Substitutions in a nanobody directed against an archaeal nuclease domain

The target was the Phage-Barnase-EndoU-ColicinE5/D-RelE like nuclease 2 domain-containing protein of a Candidatus Bathyarchaeota archaeon, possibly represented by a single domain.

Target sequence: MEGCDEFTVSDNVVKHVFKRHRDWVNMIGLRSVEDVKTFMMDVLKRPDEVYRDNFNGNIRYFLRRISDDYWLCVITVGSEARTAYLINQKKYSRYRVARWL

The binder was a 116-residue nanobody, numbered here sequentially rather than by an antibody scheme.

Starting sequence: QVQLQESGGGLVQAGGSLRLSCVASGRMSPNSTMVWFRQAPGKERKFVAAIEGNKYKYAESVKGRFTISRDNAKNTVHLQMNSLKPEDTAVYYCHSENISGPDDYWGKGTQVTVSS

Predicted complex (target, then binder):
């Protein structure tokens, strides 16, 4: 039986996301660093789609569909989350051909 | 913020070669992915080649004919295009993005025309 990957979402990364990528944090209505961490962990545990980076096999992209127009993308290196940000449908399509395996 | 400027396009006969350059104004991180797209009249932009660090990817239609390379000292990416065919005719766009954020940048494009 397939087990879950174990991921780390550090407080430093969550603070970075909370401060630097506030557009999706505000859009979803998350109000605290802990809310952001919980949501990022949820995406990592239950992604809609997962892709590996074409250039570095240690990098993965975990996607959650937020709306018709937007995806939340949580990026990991190994088992460690490094950032999360919103991408629109046009950027999603471009990543599919240029960036993801 | 990055601004991109392409050069090296032009008119060339089939079988010929061209070398495109894309110069970035501002700092081009080694972690940035630099991508060439092309757009033929009436069609959508299509992926041609990408480079990140010293790794690369090519569209199937250009493998063996095109070579992407990067000169970090000059903030420049090149696309060497050999054995050109009329179907390579397009505006070629330089594109930059980084995994750390959703921001991306496009140049204004350079025309490549391959005559028979």

The target site comprised a loop bearing Asp53 and Phe55, strands bearing Ile59, Ile75, Val77 and Tyr85, and a basic helical stretch from Lys91 to Arg99. All structures and outcomes below were computed, and none was measured in the laboratory. Each trial was compared with the parent sequence, meaning the best design up to that point.

Trial 1. Phenylalanine in place of Tyr56, in CDR2, left predicted binding essentially unchanged. Either ring only grazed the target's Phe55, suggesting that the hydroxyl contributed little. Binder Asp104 lost its salt bridge to target Lys91 without evident cost, and the parent sequence was retained.

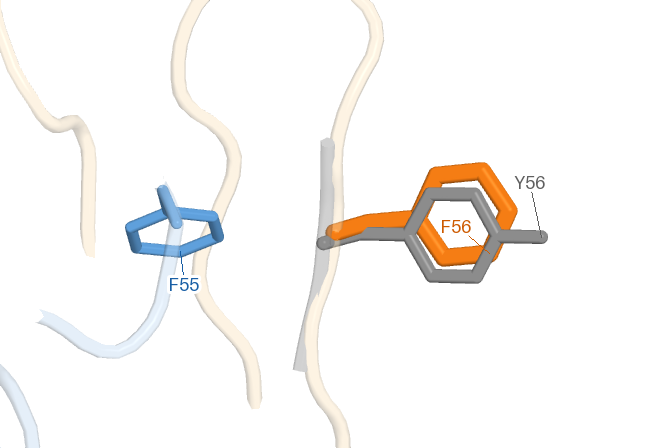
Phenylalanine in place of Tyr56 beside target Phe55, with the old side chain gray, the new one orange and target residues blue. Here and below, any dashes link polar atoms that lie close in one sampled model; the discussion ignores those that don't recur across predictions.

Trial 2. Aspartate in place of Thr33 (CDR1), with methionine in place of Ser100 (CDR3), reduced predicted binding. Thr33 had rested against target Phe55 and hydrogen-bonded to Arg99, while Ser100 had made only marginal contact. The variant could not be placed reliably on the target, so no new contacts were available to explain its rejection.

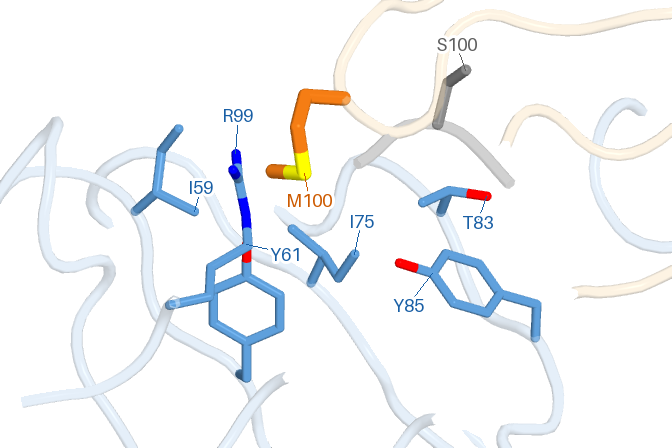
Methionine in place of Ser100, with target Ile59, Tyr61, Ile75, Thr83, Tyr85 and Arg99.

Trial 3. With leucine in place of Thr33, predicted binding was improved. Leucine gave up the hydrogen bond to target Arg99 but packed against both that residue and Phe55. An aromatic ring and the aliphatic stem of an arginine probably rewarded nonpolar bulk more than a hydroxyl. This variant became the parent sequence.

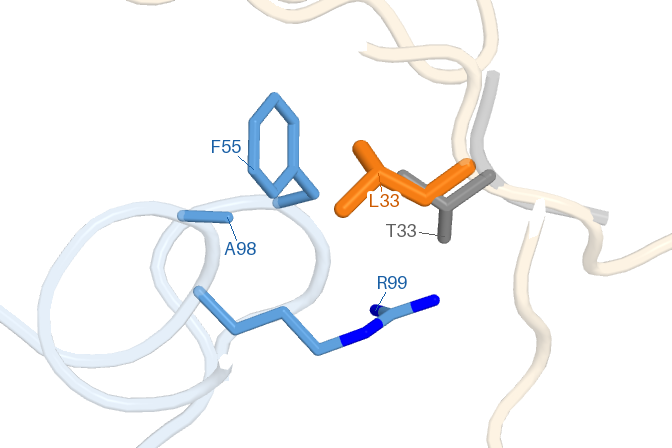
Leucine in place of Thr33, with target Phe55, Ala98 and Arg99.

Trial 4. Tryptophan in place of Ser100 and glycine in place of Pro102, both in CDR3, together improved predicted binding. Where serine had scarcely reached the target, tryptophan lay against Ile59, Ile75, Val77 and Arg82, and its backbone hydrogen-bonded to Thr83. Glycine lost proline's packing against target Tyr85 but kept the backbone hydrogen bond to Lys91. Covering the hydrophobic strand surface was a plausible source of the gain, although the substitutions were not separated. Both were carried forward.

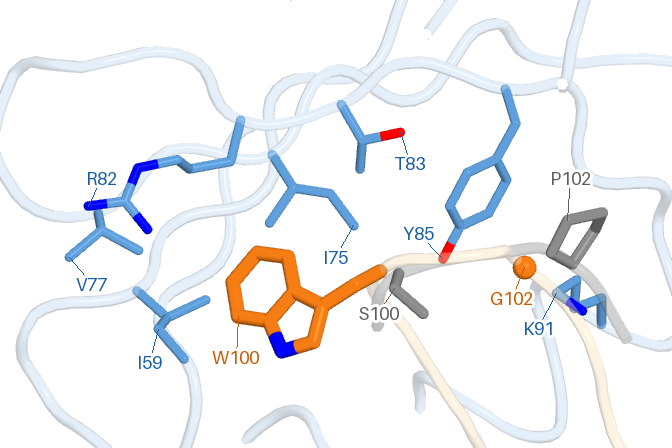
Tryptophan in place of Ser100 and glycine in place of Pro102, with target Ile59, Ile75, Val77, Arg82, Thr83, Tyr85 and Lys91.

Trial 5. Arginine in place of Glu52, in CDR2, improved predicted binding. Glutamate had formed a salt bridge with target Arg99 but sat close to the like charge of Asp53. Arginine paired with Asp53 instead and still packed against Phe55. Replacing repulsion with attraction apparently outweighed the old salt bridge and several contacts lost elsewhere, and Arg52 entered the parent sequence.

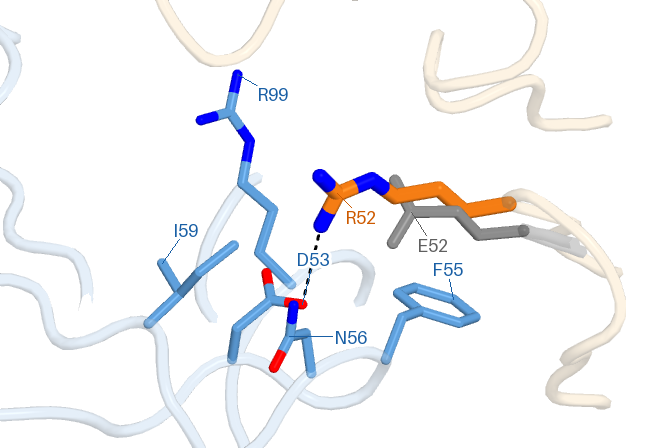
Arginine in place of Glu52, with target Asp53, Phe55, Asn56, Ile59 and Arg99.

Trial 6. Leucine in place of Ala50 and alanine in place of Arg52, both in CDR2, greatly reduced predicted binding. Leu50 added packing against target Phe55 and Ala98, but Ala52 could not pair with Asp53, and the binder's Phe47 lost contact with target Ala98. The missing charge, crowding by leucine or both may have been responsible, and neither substitution was kept.

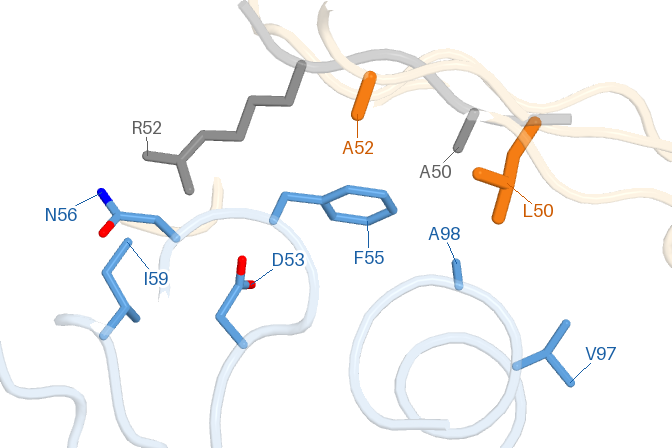
Alanine in place of Arg52 and leucine in place of Ala50, with target Asp53, Phe55, Asn56, Ile59, Val97 and Ala98.

Trial 7. Glutamate in place of Asp104, in CDR3, made no appreciable difference to predicted binding. Both acids formed a salt bridge with target Arg94, whose flexible side chain could presumably accommodate either length. Asp104 remained in the parent sequence.

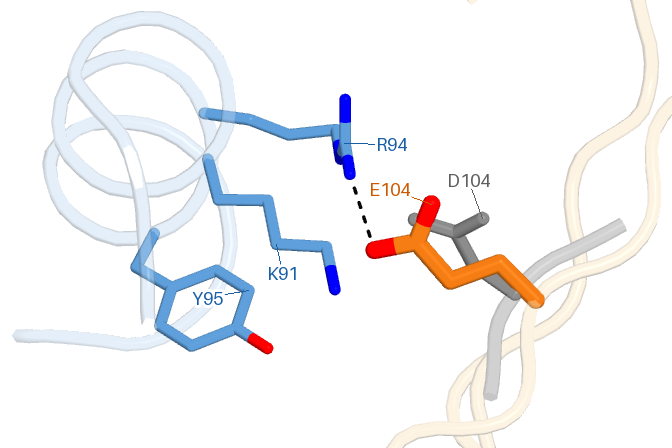
Glutamate in place of Asp104, with target Lys91, Arg94 and Tyr95.

Trial 8. With tyrosine in place of His95 and histidine in place of Trp100, both in CDR3, predicted binding fell sharply. Tyrosine reproduced the hydrogen bond and packing with target Arg94, although binder Glu97 lost its salt bridge to that residue. The smaller, more polar His100 still reached target Arg82 and Thr83 but no longer covered Ile59, Ile75 or Val77. That loss probably contributed, though it was not isolated, and the pair was discarded.

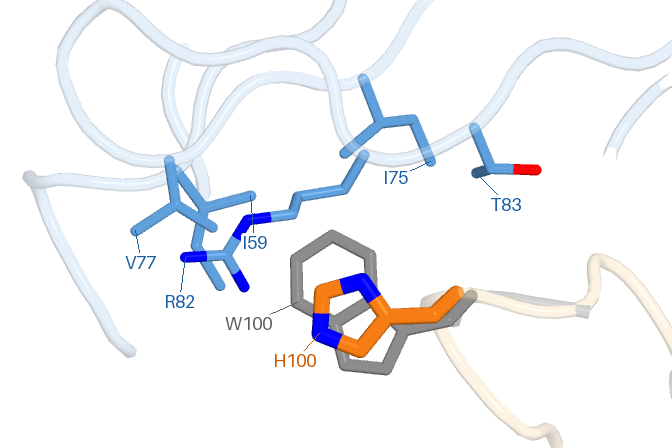
Histidine in place of Trp100, with target Ile59, Ile75, Val77, Arg82 and Thr83.

Trial 9. Serine in place of Arg52, combined with tryptophan in place of Ile99 (CDR3), reduced predicted binding. Serine forfeited the salt bridge to target Asp53. Tryptophan packed against target Asp53, Phe55 and Arg99 but lacked the backbone hydrogen bond that Ile99 had made to Tyr85. The added packing seemingly failed to repay these polar losses, and the parent sequence stood.

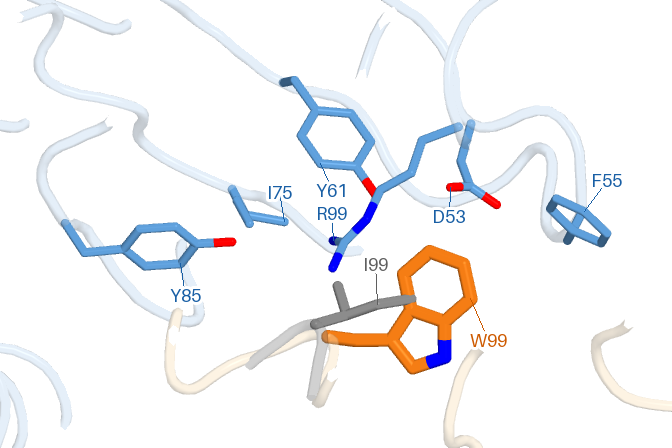
Tryptophan in place of Ile99, with target Asp53, Phe55, Tyr61, Ile75, Tyr85 and Arg99.

Trial 10. Isoleucine in place of Leu33, with valine in place of Gly102, caused a large reduction in predicted binding. Isoleucine reached target Arg99 but not Phe55, and valine lost the backbone hydrogen bond to Lys91. The binder's Trp100 also lost its contacts with target Ile59 and Thr83, suggesting that a branched residue at position 102 had distorted CDR3. The two effects could not be disentangled, and both substitutions were dropped.

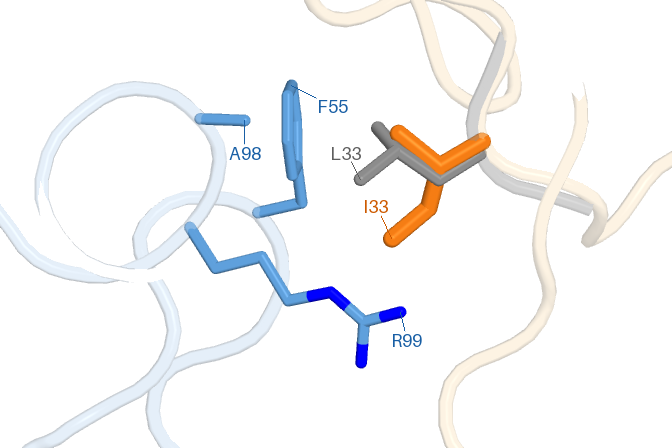
Isoleucine in place of Leu33, with target Phe55, Ala98 and Arg99.

Trial 11. Tyrosine in place of Trp100 and glutamate in place of Asp104 reduced predicted binding. Glu104 again paired with target Arg94 and had been neutral alone in trial 7, which pointed to the tyrosine. Its smaller ring preserved tryptophan's other contacts but missed target Ile59, probably leaving the hydrophobic patch incompletely covered. The variant was set aside.

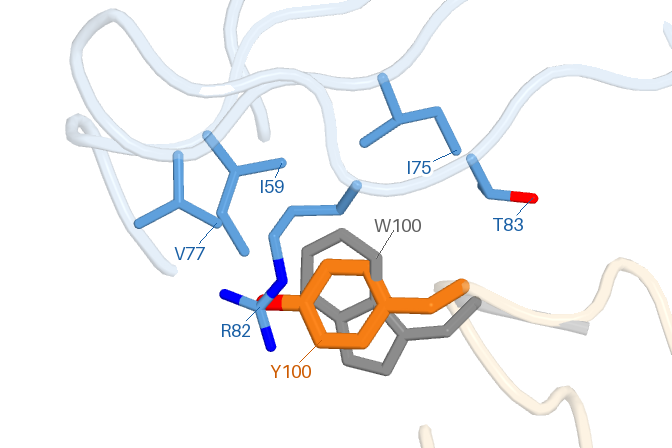
Tyrosine in place of Trp100, with target Ile59, Ile75, Val77, Arg82 and Thr83.

Trial 12. Aspartate in place of Glu97, in CDR3, left predicted binding about the same. Glutamate had bridged target Arg94 and Arg99, whereas the shorter acid reached only Arg99. The second salt bridge thus appeared dispensable, perhaps because binder Asp104 also paired with Arg94. Glu97 was retained.

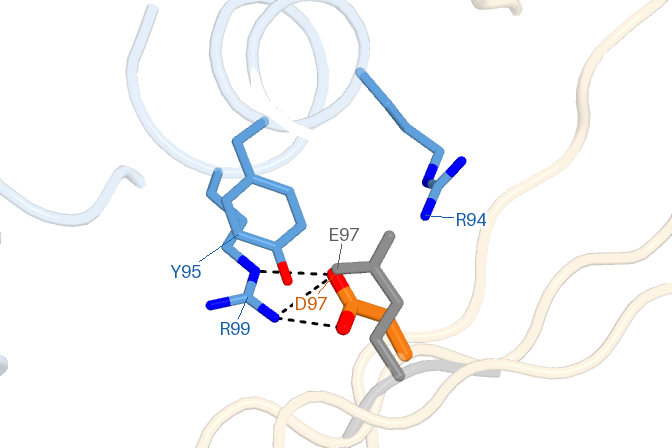
Aspartate in place of Glu97, with target Arg94, Tyr95 and Arg99.

Trial 13. Predicted binding was reduced with methionine in place of Ile99. Methionine packed against target Ile59 and Tyr61, but the backbone hydrogen bond to Tyr85 disappeared. Isoleucine, which branches close to the backbone, may have held the loop in a more suitable shape, and it was kept.

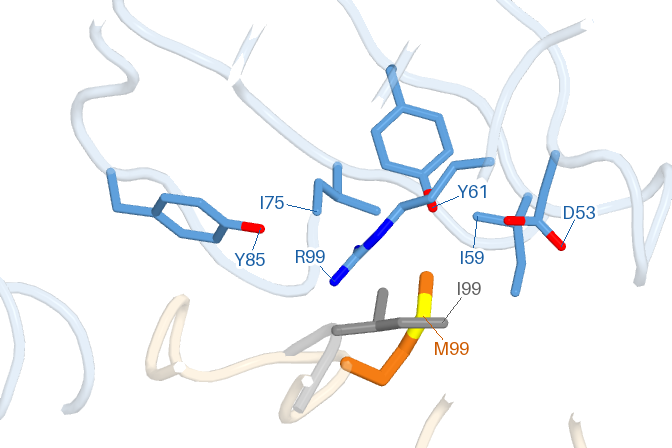
Methionine in place of Ile99, with target Asp53, Ile59, Tyr61, Ile75, Tyr85 and Arg99.

Trial 14. Leucine in place of both Tyr56 and Ile99 reduced predicted binding. Leu56, like tyrosine, only brushed target Phe55. Leu99 packed against target Tyr61 and preserved the hydrogen bond to Tyr85, so loss of that bond could not account for every setback involving position 99. The contacts offered no clear explanation, and the pair was not adopted.

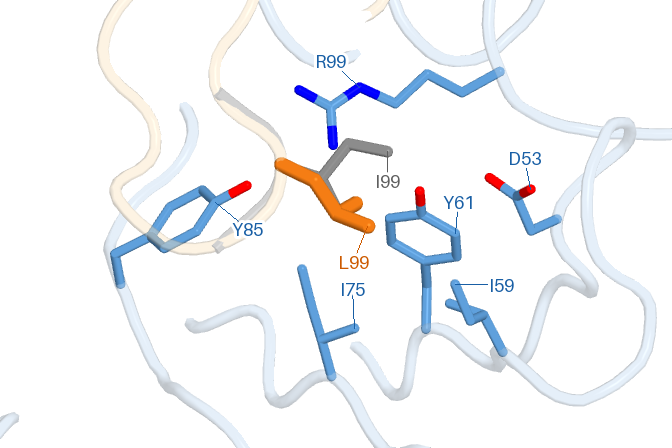
Leucine in place of Ile99, with target Asp53, Ile59, Tyr61, Ile75, Tyr85 and Arg99.

Trial 15. Proline in place of Arg52 markedly reduced predicted binding. Proline still touched target Phe55, but the salt bridge to Asp53 was gone, as were the contacts of binder Leu33, His95 and Glu97 with target Phe55, Arg94 and Arg99, respectively. Beyond removing the charge, its rigid backbone may have disturbed the surrounding interface. Arg52 stayed.

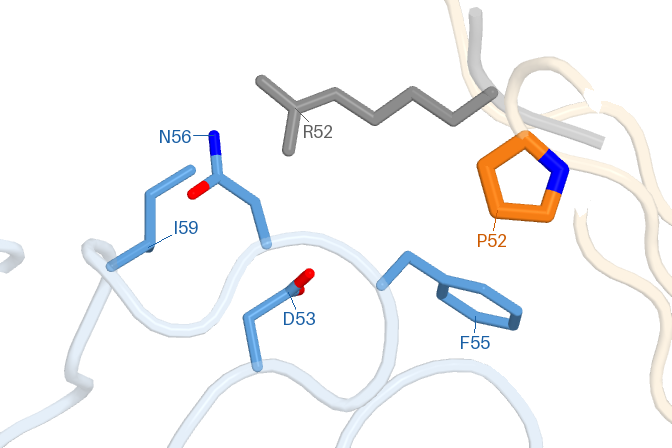
Proline in place of Arg52, with target Asp53, Phe55, Asn56 and Ile59.

Trial 16. With threonine in place of both Tyr56 and Gly101 (CDR3), predicted binding was improved. Both positions remained peripheral, with Thr56 near target Asn54 and Phe55, and Thr101 near His21 and Tyr85. Binder Val35, Ala50 and Lys57 gained packing against target Ala98, Phe55 and Asn54, respectively, but the same gains had brought no benefit in trial 7. The contacts therefore left the improvement unexplained. Both threonines joined the parent sequence.

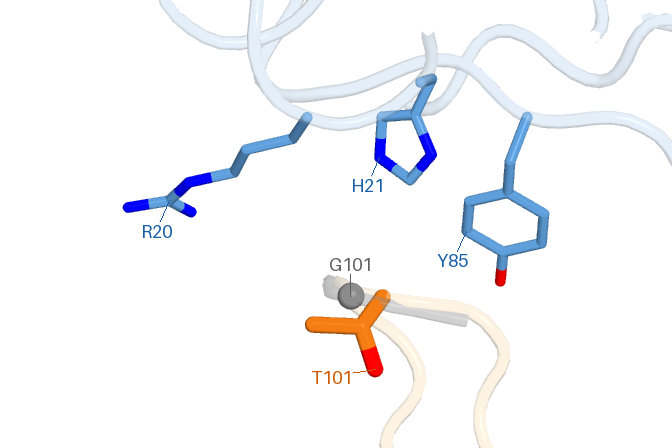
Threonine in place of Gly101, with target Arg20, His21 and Tyr85.

Trial 17. Aspartate in place of Asn31, in CDR1, left predicted binding effectively unchanged. Neither residue made persistent contact with the target, so the added charge presumably found no partner. The substitution was not kept.

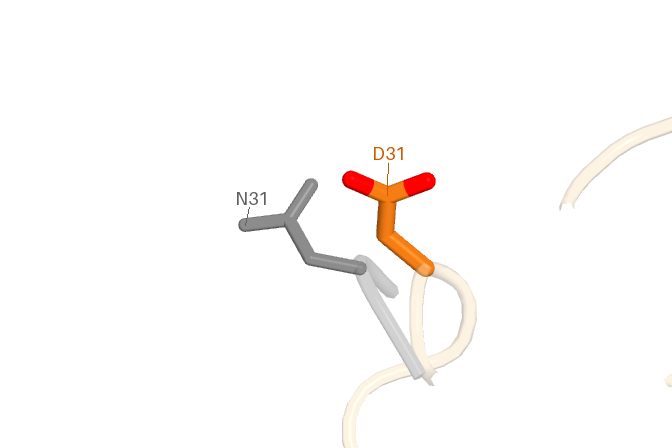
Aspartate in place of Asn31, with no target residue close enough to be drawn.

The best design overall came from trial 16 and differed from the start by Leu33, Arg52, Thr56, Trp100, Thr101 and Gly102. Its predicted binding was greatly improved over the starting nanobody, and its interface was modelled with confidence.

Final sequence: QVQLQESGGGLVQAGGSLRLSCVASGRMSPNSLMVWFRQAPGKERKFVAAIRGNKTKYAESVKGRFTISRDNAKNTVHLQMNSLKPEDTAVYYCHSENIWTGDDYWGKGTQVTVSS

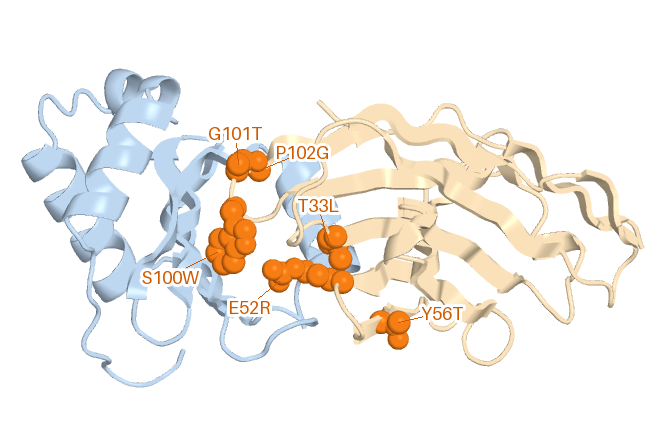
The final complex, with the target pale blue, the binder pale orange and side chains that differ from the start as orange spheres.

Overall, the predictions favored nonpolar coverage of two target surfaces: leucine at binder position 33 against Phe55 and Arg99, and tryptophan at position 100 across Ile59, Ile75 and Val77. They favored arginine at position 52, near target Asp53, although that salt bridge was absent from the final model and may not be the whole explanation. The target's basic helix was met by binder His95 and by acids at positions 97 and 104, where either length was tolerated singly, while framework Phe37 and Phe47 packed against it. Binder Ile99 and Gly102 supplied backbone hydrogen bonds to target Tyr85 and Lys91, and the peripheral threonines at 56 and 101 were favored as a pair. The predictions argued against an acid or proline at binder position 52, a smaller ring at 100 and methionine at 99. More tentatively, because they appeared only in pairs, they also disfavored small neutral residues at 52, aspartate or isoleucine at 33, leucine or tryptophan at 99, and valine at 102.